Minibinder design against UPF0250 protein DZC52_05760

Target, from Pseudomonadota (possibly a single domain of the protein): MTGPTEVPLEFPCQWPVKAMVEAGEDSLREVLGVIARHAELPDESDVKIRPSRHGRYESITVVVEAQSRRHLEIIYTEIRALDAVKMTL

Starting design, a 90-residue minibinder: NSKEKEERRGMLEDDYYKLVEKIDWLAEQLDEELEEDIDDMTAKQLLKLLREYLRRIVAMGGIGDHKSQAKKIMKEFEDMIKRGIKELAQ

In silico complex, binder last:
Amino acid sequence: MTGPTEVPLEFPCQWPVKAMVEAGEDSLREVLGVIARHAELPDESDVKIRPSRHGRYESITVVVEAQSRRHLEIIYTEIRALDAVKMTL
Amino acid sequence: NSKEKEERRGMLEDDYYKLVEKIDWLAEQLDEELEEDIDDMTAKQLLKLLREYLRRIVAMGGIGDHKSQAKKIMKEFEDMIKRGIKELAQ
């Protein structure tokens, strides 16, 4: 009720799935592959990729249409299982 | 030289840049500007910054297990620093 960490979500909603991954073309493909199994892939404008300062990692943001909290939890669980993914938000 | 930098930083060079890049990504997520001199910080100073950023990420909440991720990340870099100190003392 008064917790600052709770997010009141109304579904369906647009949710920015964020991941820090090892640099390389396969990392994005793997992340998008997970998302495609659970949701419609977004338009190109809803996918952002930025290389890290030294190119070792990439920051990926993919906006998905989330149908429920469980829908997102499944996506994050599978994304985190990818070896190339070092952190999610 | 690189050995002198490693000794001043308290961490092997490759591990040091892994730490810097993680902090850089977290700063982006927190909408923070990093100083241009982050590469001059010691590993212990960077670890304190990492801990603060991870604390803020956990406090933000959201979907996922941020607390478990933060614990794993902190341990990873603490172990890297410990190994670096051992290697550099040889």

The site on the target has a polar side and a hydrophobic side. The polar side is a basic loop from Ser52 to Arg56, flanked by Arg50 and Tyr57. The hydrophobic side includes the strand residues Met20, Met87 and Leu89, and continues into a patch around Trp15, Leu72 and Tyr76. The starting binder lays helix 2 across the loop and strands, adds strand contacts from helices 3 and 4, and reaches the patch with its loop residue Ile63.

All structures and binding outcomes described here come from computation, not measurement. Each candidate is made from the baseline, the best design so far, and compared with it.

1. The predicted affinity of W25V+Q69N, set against the baseline, comes out far behind. In the starting binder, Trp25 on helix 2 covers target Ala19, Met20, Met87 and Leu89 and hydrogen-bonds to Ser59. Binder Gln69 on helix 4 rests on target Met87 and bonds to the Thr88 backbone. The candidate cannot be placed reliably, so its contacts are unknown. Valine lacks the broad ring and hydrogen-bond donor of tryptophan, and asparagine has less reach than glutamine, so either substitution could be responsible.

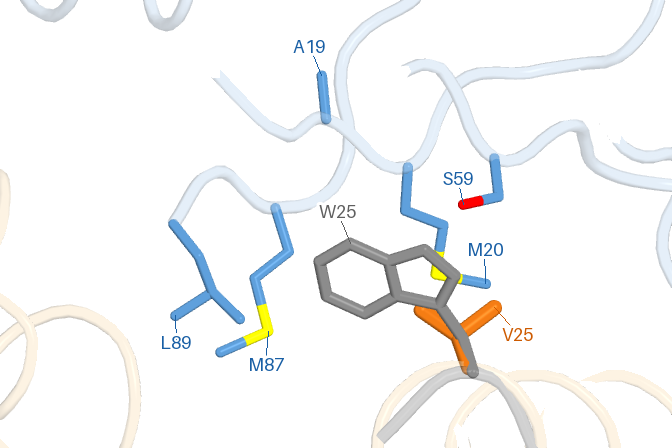
W25V laid onto the earlier design's pose, with the old side chain in gray, the new one in orange, and target Ala19, Met20, Ser59, Met87 and Leu89 in blue. Here and below, any dashes link polar atoms that lie close in one sampled model; a bond that most other predictions lack is treated as absent in the text.

2. With Q29T, the binder is predicted to hold the target less tightly. On helix 2, threonine keeps the glutamine's contact with target Leu89 and also meets target Lys18. Binder Asp24 and Glu28 even gain salt bridges, to target Arg50 and Lys18 respectively. The contacts do not explain the decline, and Gln29 stays.

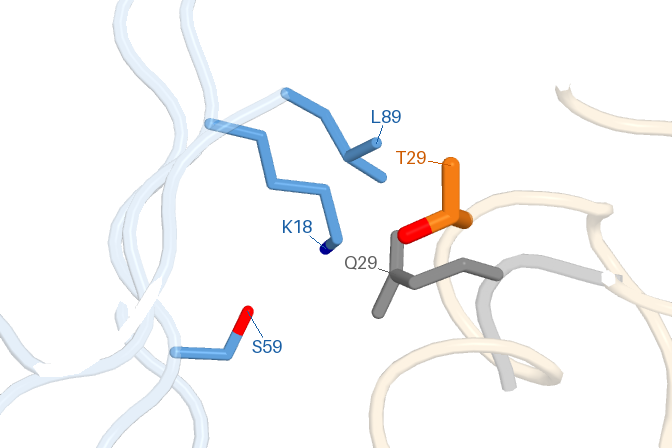
Q29T beside target Lys18, Ser59 and Leu89.

3. Modelling E21L+D24W suggests much poorer binding. Both original acids face the basic loop from helix 2: Glu21 hydrogen-bonds to target Ser52 and the His54 backbone, and Asp24 pairs with target Arg53. No dependable pose emerges for the candidate. Hydrophobic side chains are probably a poor match for a loop that offers positive charge and hydrogen-bond donors.

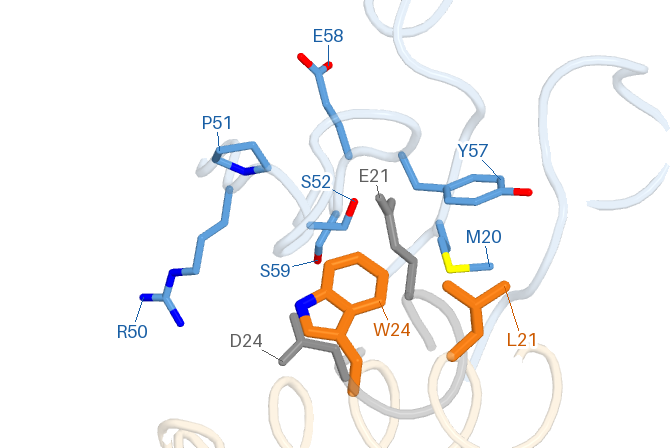
E21L+D24W with nearby target residues, including Met20, Arg50, Ser52 and Tyr57.

4. The D24S candidate looks, in the prediction, like a far worse binder than the baseline. Its position on the target is uncertain. Serine is short and neutral and cannot reproduce the salt bridge from binder Asp24 to target Arg53. Because this substitution comes alone, it suggests that the starting design leans heavily on that charge pair.

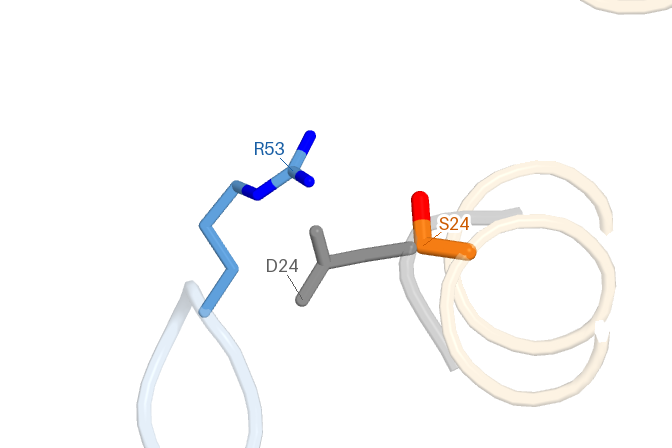
D24S beside target Arg53.

5. The computed affinity of E28D+I63P falls far behind the baseline. Binder Glu28 on helix 2 originally pairs with target Arg50, while Ile63 nestles among target Leu9, Trp15, Arg69, Leu72, Glu73 and Tyr76. The candidate yields no trustworthy complex. Proline may fill that patch poorly or bend the binder's loop away, and aspartate may fall short of the arginine, but the effects are not separated here.

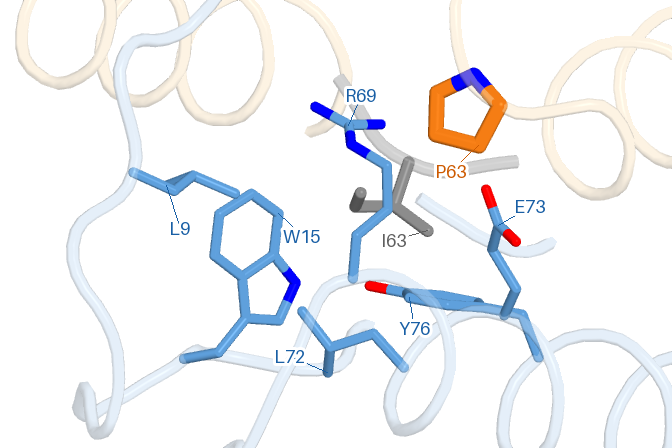
I63P laid onto the earlier design's pose, among target Leu9, Trp15, Arg69, Leu72, Glu73 and Tyr76.

6. With E21Q+L34G, the modelled binder appears to bind less tightly. Binder Gln21 still lies against target His54 and Tyr57 but loses the glutamate's hydrogen bonds to Ser52 and the His54 backbone. The salt bridge from binder Asp14 to target Arg56 also goes, along with some packing by binder Tyr17 and Ile63. Binder loop position 34 only grazes target Arg53 in either form. Losing the carboxylate is the likelier cause, though glycine could also loosen the loop.

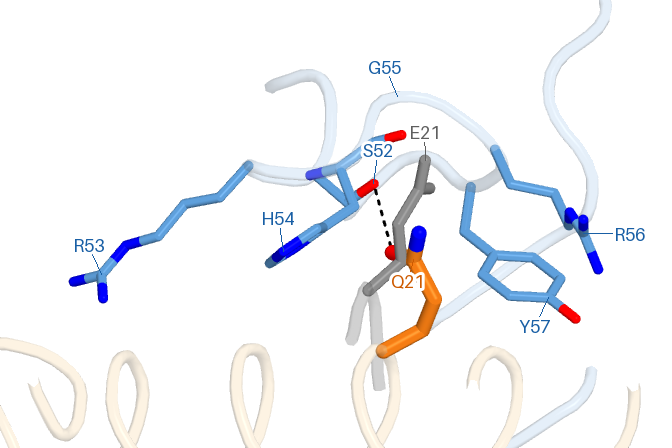
E21Q against the target segment from Ser52 to Tyr57.

7. Modelling Y17E+D39E suggests better binding to the target. On helix 2, Glu17 keeps the tyrosine's contact with target His54 and adds a salt bridge to Arg56. In a binder loop, Asp39 hardly reaches target His54, whereas the longer Glu39 hydrogen-bonds to it and pairs with Arg53. Binder Val20 also meets target Arg53, and binder Glu21 bonds to the target Gly55 backbone. Both new acids plausibly help by complementing the basic loop, and this candidate becomes the baseline.

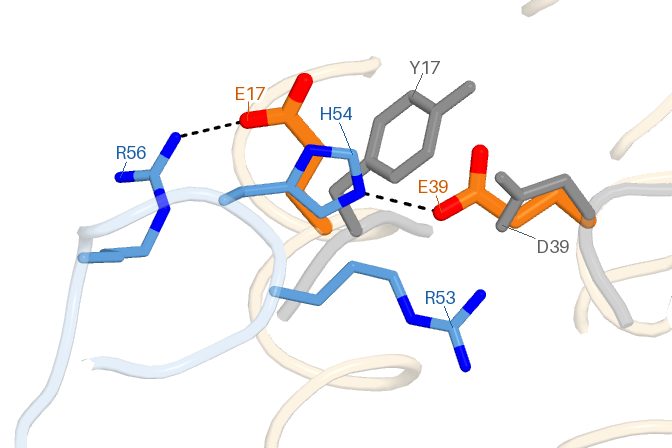
Y17E+D39E with target Arg53, His54 and Arg56.

8. The E17D+E21D candidate is predicted to be a better binder than the baseline. Each helix 2 acid shortens by one carbon and keeps its charge. Asp17 retains its contact with target His54 and its salt bridge to Arg56, and now also packs against that arginine. Asp21 keeps the hydrogen bonds to target Ser52 and the His54 and Gly55 backbone, and extends them to the Arg56 backbone. Farther along, binder Gln29 gains a hydrogen bond to target Lys18. Shorter acids may let the loop sit more snugly against the helix, and both are carried forward.

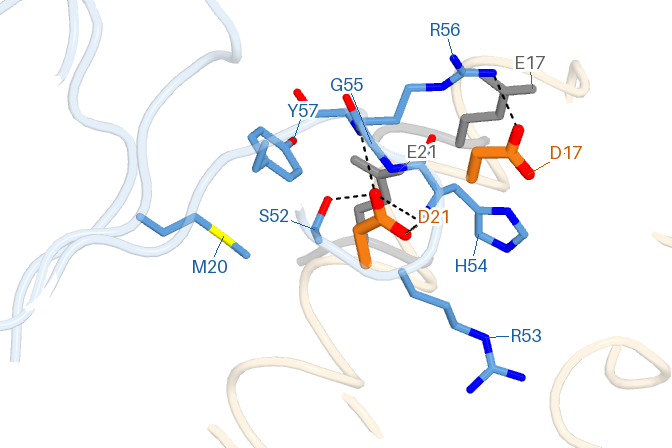
E17D+E21D with target Met20 and the segment from Ser52 to Tyr57.

9. The predicted affinity of E39R+G64W comes out far behind the baseline. Binder Arg39 still hydrogen-bonds to target His54, but the salt bridge to Arg53 is gone. Binder Gly64, a loop residue that only brushes target Arg80, becomes a tryptophan lying on target Leu72, Glu73 and Tyr76, and the contacts of neighbouring Ile63 shift. A positive charge beside the basic loop is probably unfavorable, and the large ring may crowd the hydrophobic patch despite its added contacts.

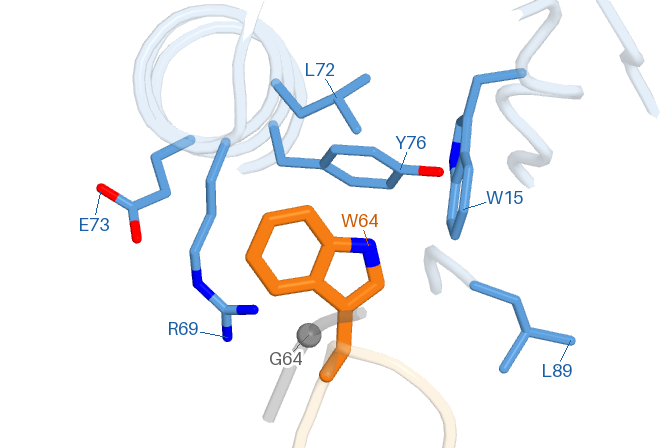
G64W with the old binder laid onto the new pose, near target Trp15, Arg69, Leu72, Glu73, Tyr76 and Leu89.

10. With D24P+E39D, the binder is expected to bind far less tightly. In the baseline, binder Asp24 and Glu39 both pair with target Arg53, while the candidate has no reliable bound structure. Proline removes a charge and is likely to distort helix 2, and position 39 returns to the short acid that made no such pair in the starting design. Target Arg53 may therefore be left without a partner.

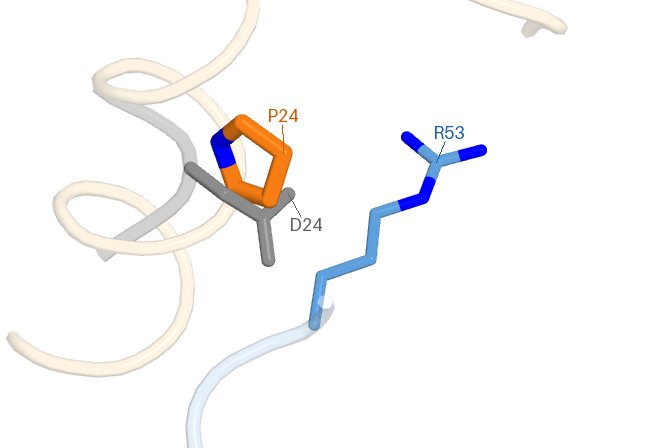
D24P beside target Arg53.

11. Modelling K18L+V20Y suggests poorer binding. On binder helix 2, Leu18 lies against target Arg56 and Tyr57 just as the lysine does. Tyr20 keeps the valine's contact with target His54 and adds packing and a hydrogen bond to Arg53, but binder Asp24 loses its salt bridge to that arginine. The tyrosine may be displacing a more valuable partner, although a cost from K18L cannot be excluded.

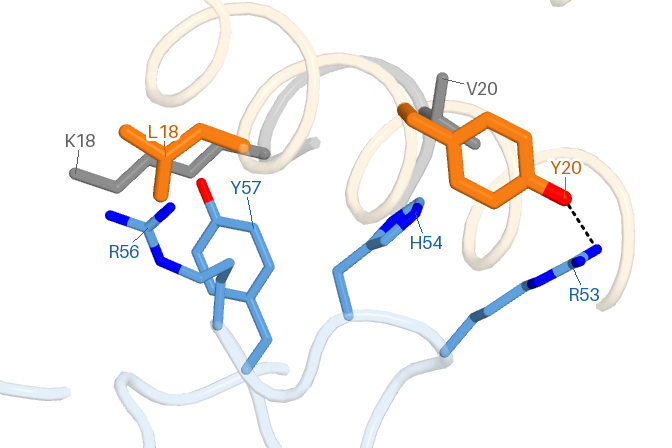
K18L+V20Y with target Arg53, His54, Arg56 and Tyr57.

12. In the prediction, R8Q looks like neither a better nor a worse binder than the baseline. Position 8 is on binder helix 1, where neither arginine nor glutamine makes lasting contact with the target, which probably explains the indifference. Arg8 stays.

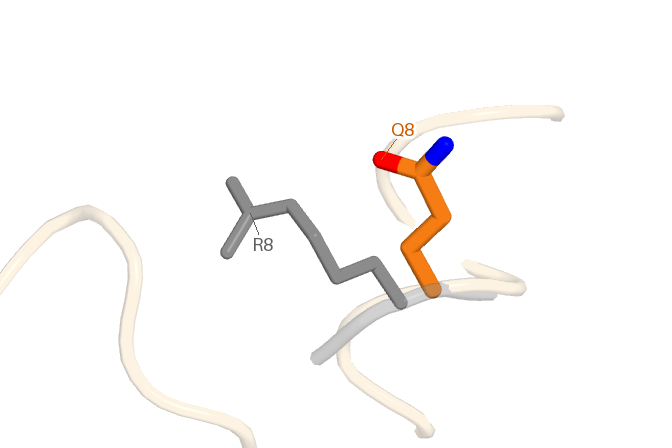
R8Q, with no target residue close enough to be drawn.

13. The computed affinity of D17G+D24L trails the baseline. Binder Gly17 gives up the salt bridge to target Arg56 and most contact with that residue and His54. Binder Leu24 still touches target Arg53 but cannot pair with its charge. Between them on helix 2, Asp21 loses its bond to the target Gly55 backbone and some packing. Removing these acids likely weakens the grip on the loop, though this candidate, unlike the earlier ones altered at position 24, keeps a defined pose.

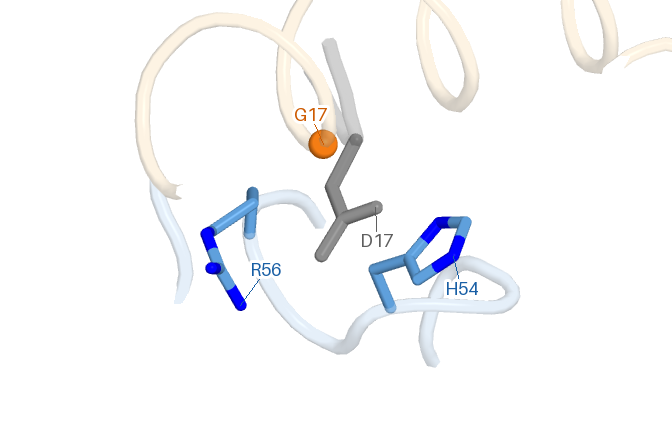
D17G beside target His54 and Arg56.

14. With L34H+Q69I, the modelled binder appears to bind less tightly. In the baseline, binder Gln69 hydrogen-bonds to both the side chain and backbone of target Thr88 and rests on Arg80 and Met87. Isoleucine, which has no polar group, keeps only the Arg80 contact. Binder position 34 goes from a marginal touch on target Arg53 to no steady contact, so the lost hydrogen bonds seem the likelier explanation.

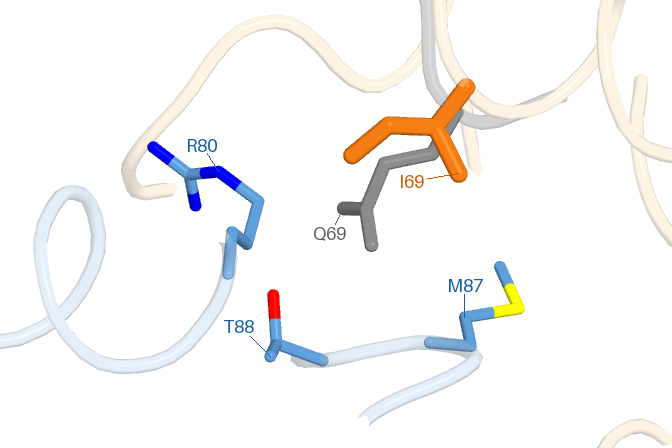
Q69I with target Arg80, Met87 and Thr88.

15. Modelling K22I suggests better binding to the target. Binder Lys22 on helix 2 rests on target Met20, whereas isoleucine only skims Met20, Tyr57 and Lys86. The new contacts appear on binder helix 4, where Glu76 forms a salt bridge with target Lys86 and Phe77 packs against it. Removing a nearby positive charge may let that target lysine settle against the binder. This candidate becomes the baseline.

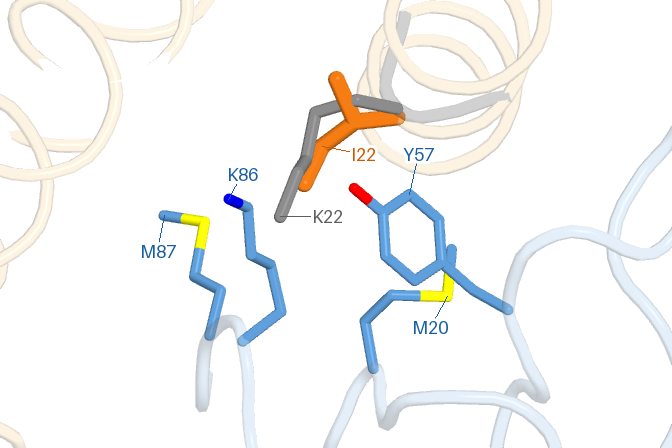
K22I with target Met20, Tyr57, Lys86 and Met87.

16. The I22M candidate is predicted to bind about as well as the baseline. Methionine makes fuller contact with target Met20 and Tyr57 than isoleucine does, while binder Phe77 loses its contact with target Lys86. The tie fits the idea that shedding the lysine's charge matters more than the exact hydrophobic shape. Ile22 stays.

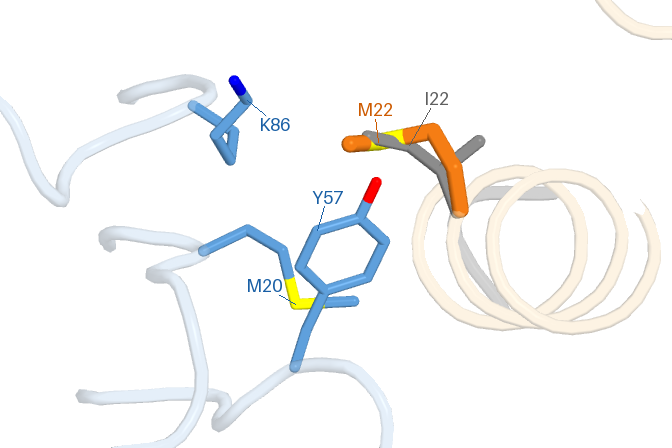
I22M with target Met20, Tyr57 and Lys86.

17. The predicted affinity of M60I+Q69Y comes out behind the baseline. Binder Tyr69 lies on target Arg80 and Met87 and bonds to the backbone of Lys86 and Met87, replacing the glutamine's bonds to Thr88. On binder helix 3, Ile60 loses the methionine's faint contact with target Pro4 and Thr5. As in candidate 14, the decline accompanies losing the Thr88 bonds, which suggests they are hard to replace, though neither candidate changes position 69 alone.

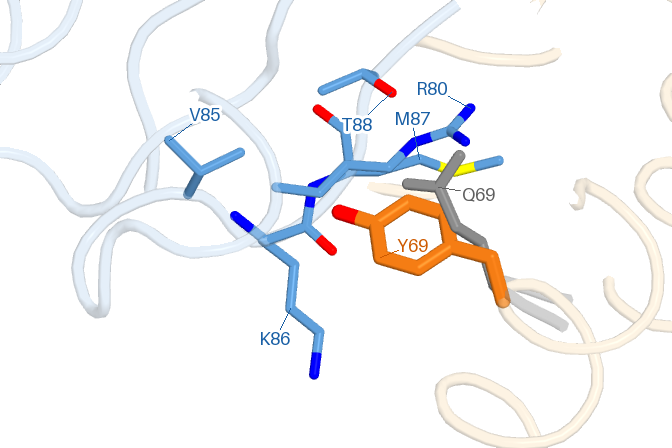
Q69Y with target Arg80 and the segment from Val85 to Thr88.

18. With E28S+L54F, the binder is expected to bind about as tightly as before. Binder Ser28 loses the glutamate's salt bridge to target Arg50, and Phe54 on binder helix 3 meets target Met87 as the leucine does. Either that salt bridge contributes little or the larger ring offsets its loss. Neither substitution is kept.

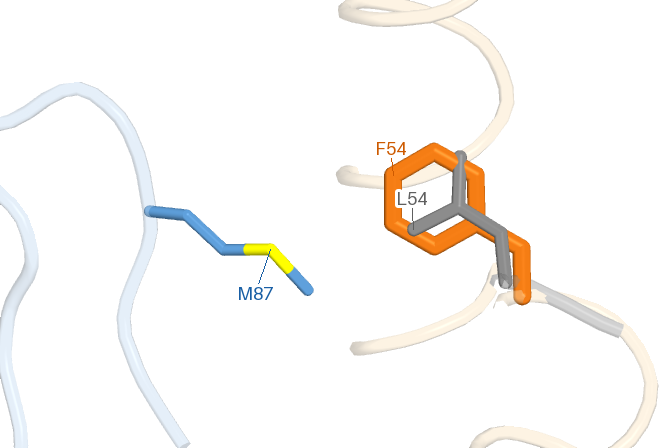
L54F beside target Met87.

19. Modelling D14Q+E28D suggests essentially unchanged binding. On binder helix 2, Gln14 touches target Arg56 without the former salt bridge, and Asp28 no longer holds target Arg50. Both charge pairs seem dispensable here, the first perhaps because binder Asp17 also serves Arg56. The tolerance of E28D points toward I63P as the main problem in candidate 5, although that candidate has a different background. The baseline stays.

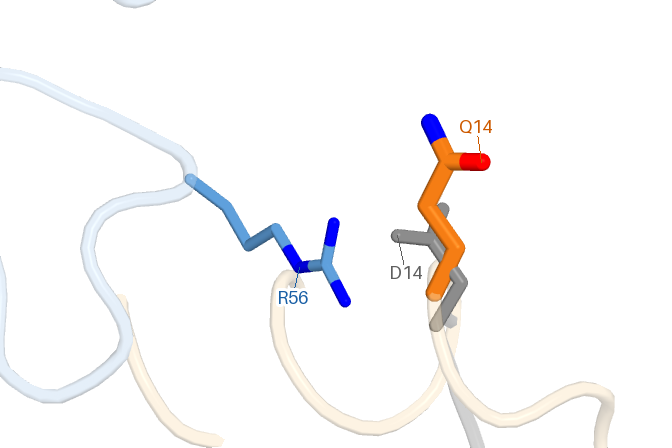
D14Q beside target Arg56.

The best design overall is candidate 15, which differs from the start by Y17D+E21D+K22I+D39E. It is predicted to bind far better than the starting design, and its interface is modelled with confidence.

Final design: NSKEKEERRGMLEDDYDKLVDIIDWLAEQLDEELEEDIEDMTAKQLLKLLREYLRRIVAMGGIGDHKSQAKKIMKEFEDMIKRGIKELAQ

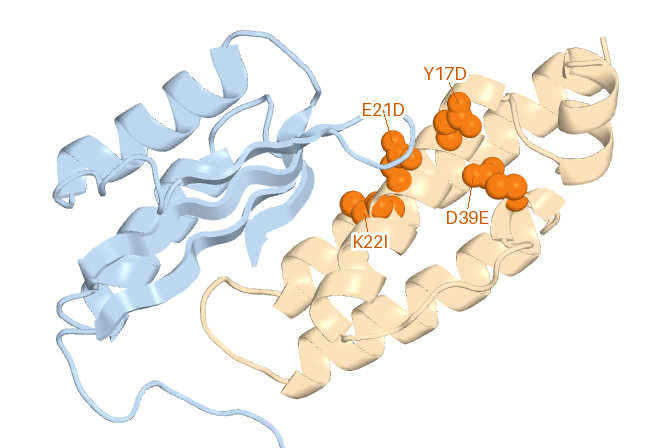
The whole final complex, with the target in pale blue, the binder in pale orange, and side chains that differ from the start as orange spheres.

Against the target's basic loop, the predictions favor a cluster of acids of suitable length. Binder Asp21 hydrogen-bonds to target Ser52 and the loop backbone, binder Asp17 pairs with target Arg56, and binder Asp24 and Glu39 share target Arg53. Short aspartates are favored together at 17 and 21, while position 39 appears to need the reach of glutamate. The outlying acids at binder positions 14 and 28 seem less important.

On the hydrophobic side, the favored designs keep binder Trp25 over target Met20, Met87 and Leu89, binder Ile63 in the patch around target Trp15, and binder Gln69 bonded to target Thr88, although the evidence for each comes from paired substitutions. Glutamine is preferred to threonine at binder position 29. Position 22 does better with an uncharged, hydrophobic side chain, either isoleucine or methionine, than with lysine.

The predictions argue against neutralizing or reversing the central acids, especially binder Asp24. Candidates with proline at 24 or 63, or a bulky ring at 20 or 64, also fare poorly, and added contacts are no assurance of better predicted binding when the salt bridges to target Arg53 or the hydrogen bonds to target Thr88 are disturbed.